Designing a minibinder against a Bacteroidota lipocalin-like protein

A tryptophan on a loop marks this site on the target, a lipocalin-like protein from Bacteroidota. The binder is a 72-residue miniprotein. All structures and binding effects described here are predicted by computation, not measured.

Target sequence: MKTKIFFIALLSAMCLSCDSDEMKYESQFEKSFQEWQKFKTSADNSYAYTVTQGSWVGITSETTLVISGGKIVQREFILRQINYDTNGALEIIEEWTEDEANLGSHKRGADLLTLDEVYHKAQTDWLLKREGADTYFQTKNNGLISSCGYSYQKCADDCFVGINITNITSL

Starting binder: VEIEIDIYYLPKPPEKVRKKIRELKENPKDGDEIPIRAFLNFKDGDGEDSLKLRVRFFYRDGRIHKEVEVLQ

Folding the sequences together gives this model.
């Protein structure tokens, strides 16, 4: 009887060691991942999403990725500047489109990731607990990922590593 | 004297720029300015694809203005 208790306690200690590999926002991530699986199925893994980046200098970018049947088929990029001479109207300063024939041919723009790959990267990289870092996770796209990443506190400014997503839509 | 900085996509200026803006707000004079040369980076790297910018904060007509010029 005591030998069985000893084996149970040993197994419990090993399970506690497995729990030491920690991610931030685990519960919120699992919920969003379930919503992503539902969306993916209902959309037949065919959708568009937009990665946004903005800067205090008034330069913004949008990268739109189009996925058909789980495969990236288009990447669009728009870079805009606020025109301070025209009451803050936004002007396009760079714009391009890639199709399957030339995907990745431009250096600017968001990485060529499917949402499967975005969620995988969130789980295995961006949301990992990091000493001295702040971690971010938001799901404002109807339960789907809208912001995910981290920044080290000791890096003075401009140290965000991650992604910001708007406008996830089925094709 | 022009401040030279590397920036990524960030919603607010770095601390040394914010400090200068606070100083300008506390004792503003017409013609006072903060000239900045900024290198906006799109990805991690050595800055090969950075966008070179001239940024100015300046005091005029009772408020602080910001101008941004894309350089070659």
């Amino acid at each position: 009887m005591k030998t069985k208790i000893f084996f149970i306690a040993l197994l419990s200690a090993m399970c506690l060691s497995c729990d030491s590999d920690e991610m931030k926002y685990e519960s919120q991530f699992e919920k969003s991942f379930q919503e992503w699986q539902k969306f993916k199925t209902s959309a037949d893994n065919s959708y568009a999403y937009t990665v946004t980046q903005g800067s205090w200098v008034g330069i913004t970018s949008e990268t739109t990725l189009v996925i058909s049947g789980g495969k990236i088929v288009q990447r669009e990029f728009i870079l805009r500047q606020i025109n301070y001479d025209t009451n803050g109207a936004l002007e396009i300063i760079e714009e391009w489109t890639e199709d399957e024939a030339n995907l990745g041919s431009h250096k600017r723009g968001a990485d060529l990731l499917t949402l499967d790959e975005v969620y995988h990267k969130a789980q295995t990289d961006w949301l990992l607990k990091r000493e001295g870092a702040d971690t971010y996770f938001q799901t404002k796209n109807n339960g789907l990922i809208s912001s995910c990443g981290y920044s080290y506190q000791k890096c003075a400014d401009d140290c965000f590593v991650g992604i910001n997503i708007t406008n996830i839509t089925s094709l | 004297v022009e401040i030279e900085i590397d920036i990524y996509y960030l919603p607010k200026p770095p601390e040394k720029v914010r400090k200068k803006i606070r100083e300008l707000k506390e004792n503003p004079k017409d013609g006072d300015e903060i000239p900045i040369r900024a290198f906006l980076n799109f990805k991690d790297g050595d800055g090969e694809d950075s966008l070179k910018l001239r940024v100015r904060f300046f005091y005029r007509d009772g408020r602080i203005h910001k101008e941004v010029e894309v350089l070659q």

The tryptophan is target W56, and the site also includes nonpolar V57 and I59, acidic D157 and D158, and basic K107 and R108. Every mutation is in the binder, and each mutant is built from and compared with the incumbent, the best design so far.

Problem 1. Loop residue L10 makes backbone hydrogen bonds with target G54 and W56 and rests against target D157 and D158, while I36 in strand 2 grazes target W56. What do L10K and I36W do? Solution. Computed binding drops sharply, with no reliable bound arrangement. Lysine might seem suited to the nearby aspartates, but burying its charge, or fitting the bulky tryptophan, may cost too much.

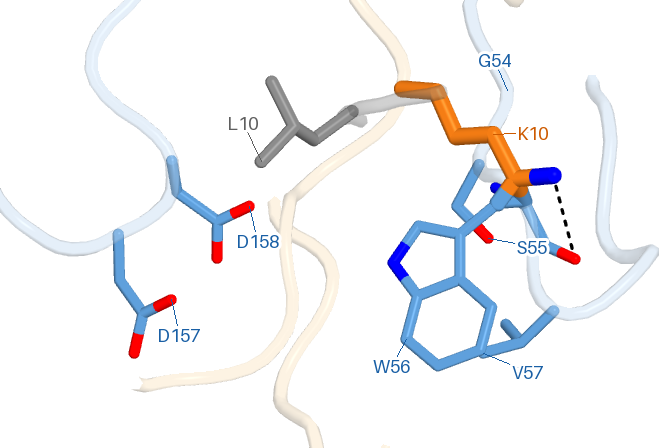
L10K near target G54, W56, D157 and D158, with the old side chain gray, the new one orange and target residues blue. Only one of the repeated predictions is pictured each time, with dashes for its possible hydrogen bonds; the text goes by what most predictions agree on, which may be fewer bonds.

Problem 2. D6 in strand 1 has no lasting target contact, and E67 in strand 4 only brushes target Y84. Do D6K and E67M matter? Solution. They bring a large predicted loss, and the binder cannot be placed with confidence. The old contacts do not explain this.

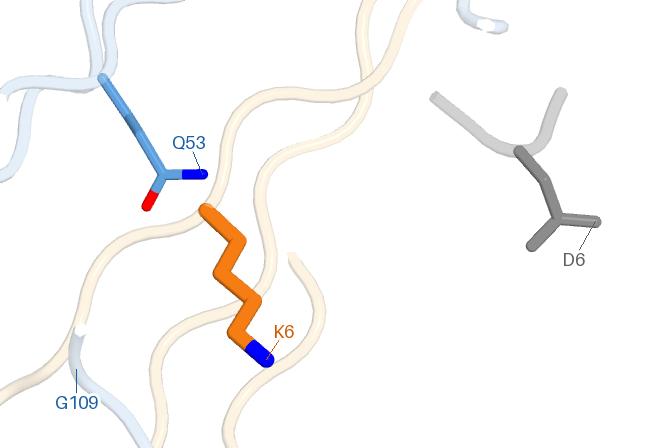
D6K, overlaid on the incumbent's pose, with target Q53 and G109.

Problem 3. In the binder's loops, P13 lies against target W56, and F42 against target L79 and R108. How do P13W and F42Q fare? Solution. The mutant ranks far lower and has no convincing docked position. Tryptophan may crowd target W56, or glutamine may replace the aromatic surface poorly.

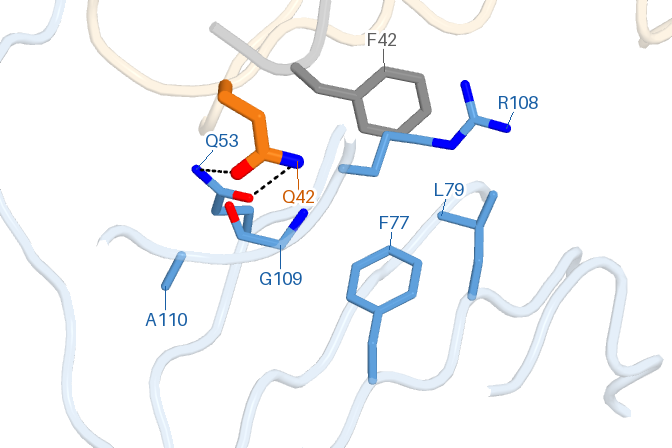
F42Q with target F77, L79 and R108.

Problem 4. K66 in strand 4 hydrogen-bonds to the backbone of target W56. What follows from K66M? Solution. Computed binding goes up, and this mutant becomes the incumbent. M66 nestles against target W56, V57 and Y84, while binder D49 trades a backbone hydrogen bond to target R108 for packing. A flexible nonpolar chain probably suits the hydrophobic patch better than a charged one.

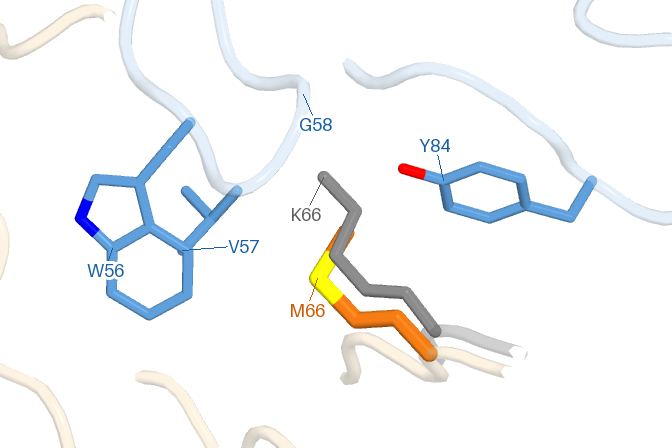
K66M with target W56, V57 and Y84.

Problem 5. K20 in the helix makes no steady contact with the target. What does K20Y change? Solution. It is expected to hurt and is dropped. Y20 also stays clear of the target. Binder P11 replaces Y8 against target D158, and binder V17 meets target W56, suggesting an indirect shift without explaining the loss.

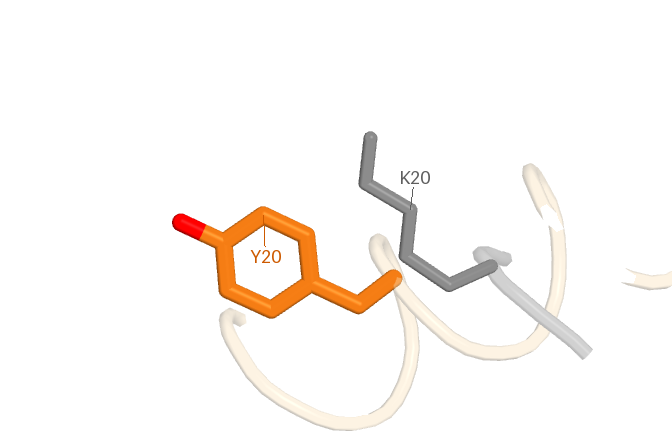
K20Y, with no target residue near enough to draw.

Problem 6. L10 still bonds to the backbone of target G54 and W56, and loop residue K43 bonds to the backbone of target G109 and forms a salt bridge with target D111. What about L10Q with K43R? Solution. The predicted gain is large, and both are carried forward. Q10 keeps the backbone bonds and touches target W56 and D158. R43 keeps the salt bridge and bonds to the backbone of target K107, despite the like charge of target R75 nearby. Glutamine may suit the acidic surroundings better than leucine, but neither mutation can be credited alone.

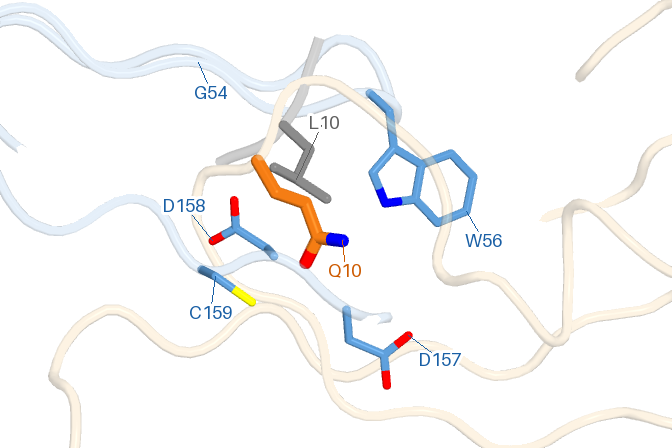
L10Q with target G54, W56, D157 and D158.

Problem 7. Loop residue E48 has no persistent target partner, whereas F57 in strand 3 leans on target W56. How do E48D and F57S rank? Solution. Far lower, with no dependable complex predicted. Removing an aromatic neighbor of target W56 is the likelier cause, though it is not tested alone.

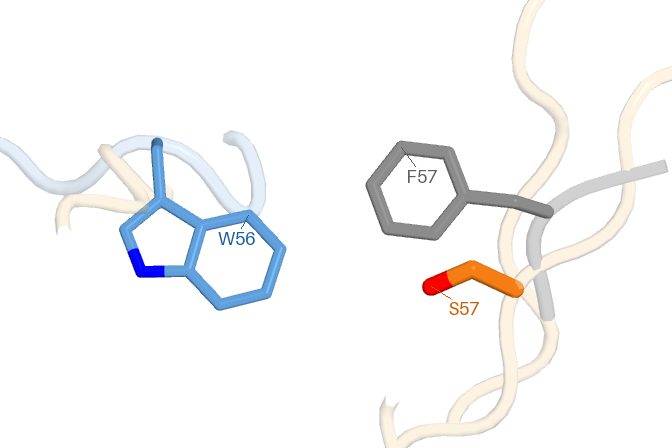
F57S, overlaid on the incumbent's pose, with target W56.

Problem 8. Loop residue Y9 covers target Q53 and G54 and hydrogen-bonds to target S61, and loop residue P14 touches target W56. V68 in strand 4 meets target V57 and Y84, with a backbone bond to target Q81. What do Y9R, P14F and V68Y do? Solution. Computed binding falls steeply, leaving the binder's placement uncertain. A new charge and two larger side chains may disrupt a close fit.

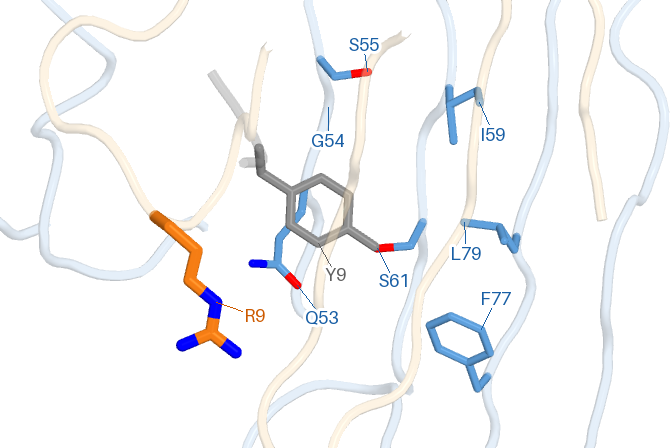
Y9R, overlaid on the incumbent's pose, with target Q53, G54 and S61.

Problem 9. Helix residue R18 now just grazes target A156, R43 pairs with target D111, and F57 contacts target W56. What is the effect of R18D, R43Q and F57V? Solution. The mutant comes out far behind in the prediction. None of the new residues holds a target contact, binder V55 leaves target W56, and binder E15 loses its backbone bond to target D157. Thinner packing, the lost salt bridge and an added acid near the target's aspartates could all contribute.

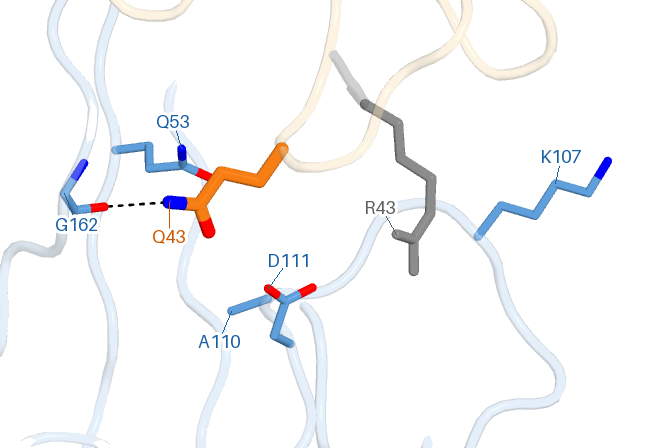
R43Q with target K107, A110 and D111.

Problem 10. F42 sits against target L79 and R108. How does F42W compare? Solution. It ranks lower. W42 reaches target Q53, S61, F77, R108 and G109, bonding to the last one's backbone. However, binder Y9 loses its hold on target S61, and binder D49 its salt bridge with target R108. The larger ring appears to gain contacts at its neighbors' expense.

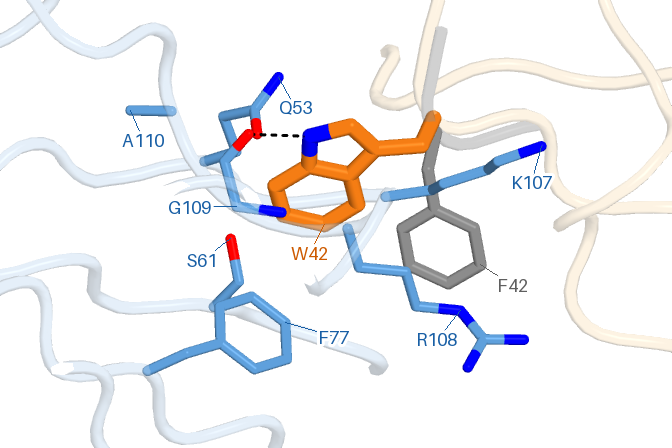
F42W with target Q53, S61, F77, R108 and G109.

Problem 11. Y9 contacts target Q53, G54 and S61, while Q10 supplies its backbone bonds and touches target W56 and D158. K52 in strand 3 has no regular target contact. What comes of Y9M, Q10S and K52P? Solution. A predicted gain, so all three enter the incumbent. M9 lies along target Q53, G54, S55 and T60, S10 retains only the backbone bonds, and P52 stays off the target. Binder V17 joins target W56 as binder I5 leaves it. Position 10 seems to work mainly through its backbone, although the source of the gain is unresolved.

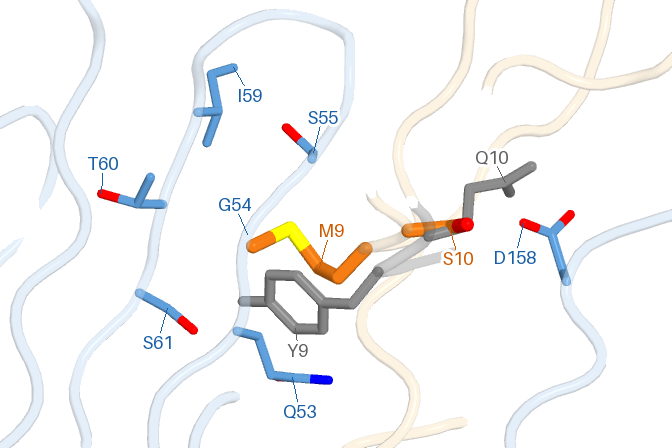
Y9M and Q10S with target Q53, G54, S55, T60 and D158.

Problem 12. I7 in strand 1 presses against target W56 and V57, and helix residue E15 has a backbone hydrogen bond with target D157. What happens with I7V and E15D, each one carbon shorter? Solution. Computed binding goes far down. V7 keeps both partners, but D15 loses its contact and binder R18 loses a salt bridge with target D157. The helix's looser hold on that aspartate is a plausible cause.

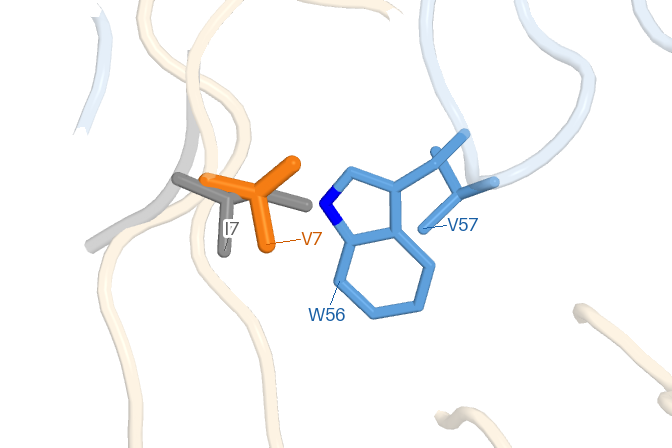
I7V with target W56 and V57.

Problem 13. Loop residue S50 skims target R108. What does S50T do? Solution. The prediction is essentially unchanged, and the incumbent stays. T50 makes the same glancing contact, so its extra methyl probably has little to engage.

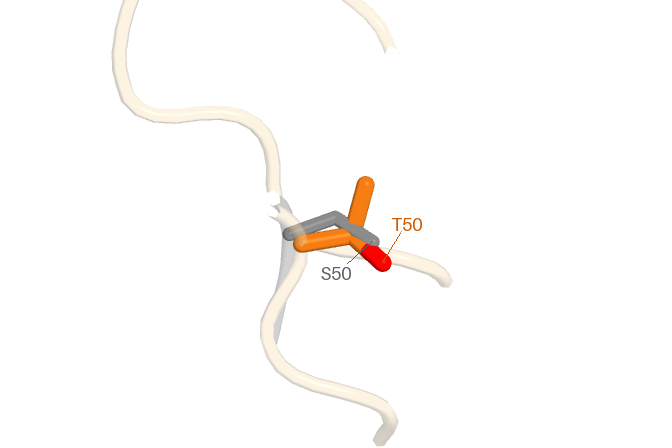
S50T, with no target residue near enough to draw.

Problem 14. Helix residue V17 touches target W56, loop residue D49 rests on target K107 and forms a salt bridge with target R108, and L51 in strand 3 brushes target I59, L79 and R108. How do V17A, D49P and L51I fare? Solution. They are expected to hurt greatly, and no trustworthy binding mode emerges. Proline cannot form the salt bridge and may distort the loop, while alanine offers less nonpolar surface.

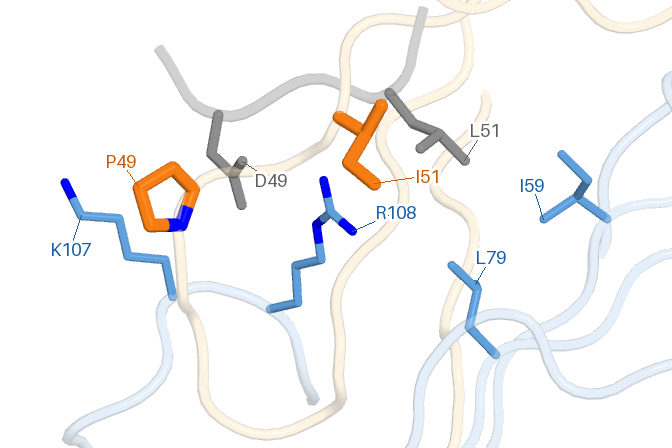
D49P and L51I, overlaid on the incumbent's pose, with target I59, L79, K107 and R108.

Problem 15. F42 contacts target L79 and R108, L51 lightly touches both and target I59, and M66 lies against target W56 and V57. What do F42Y, L51V and M66W yield? Solution. A large predicted loss. Y42 spreads much as W42 does, hydrogen-bonding to target Q53 and the backbone of target A110, and binder D49 switches its salt bridge from target R108 to K107. V51 no longer reaches target I59, and W66 scarcely meets target W56. The new bonds apparently fail to repay the lost packing.

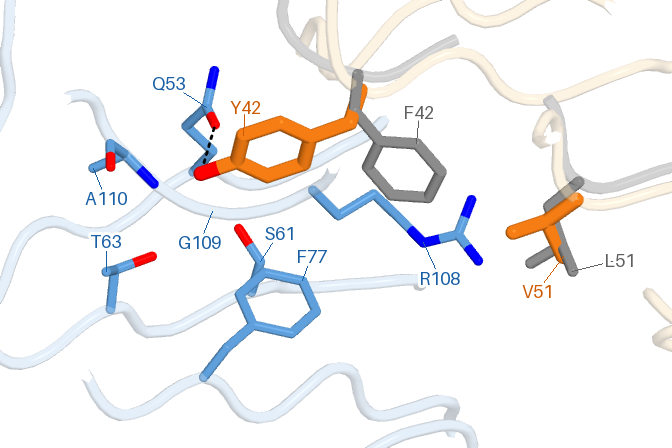
F42Y and L51V with target Q53, S61, F77, R108 and A110.

The best design is mutant 11, which ranks far higher than the start and carries Y9M, L10S, K43R, K52P and K66M.

Final binder: VEIEIDIYMSPKPPEKVRKKIRELKENPKDGDEIPIRAFLNFRDGDGEDSLPLRVRFFYRDGRIHMEVEVLQ

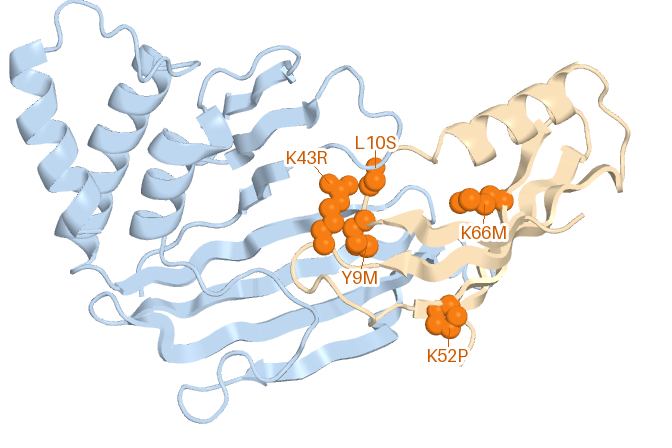
The final complex, with the target pale blue, the binder pale orange and side chains that differ from the start as orange spheres.

The predictions favor a nonpolar cradle around target W56 and V57, built from binder I7, P13, P14, V17, L53, V55, F57, M66 and V68. Methionine at 66 is the only predicted gain traced to a single mutation. Beside the cradle, binder position 9 accepts methionine or tyrosine, and the higher-ranked designs have a neutral polar residue at 10, whose backbone pairs with target G54 and W56.

At the edges, the predictions favor keeping binder E15 and R18 on target D157, binder D49 on target R108, and phenylalanine at 42. They argue against larger rings at 42 and, less certainly because those mutations come in groups, against shrinking F57, shortening E15, enlarging M66 or placing positive charge at 9 or 10.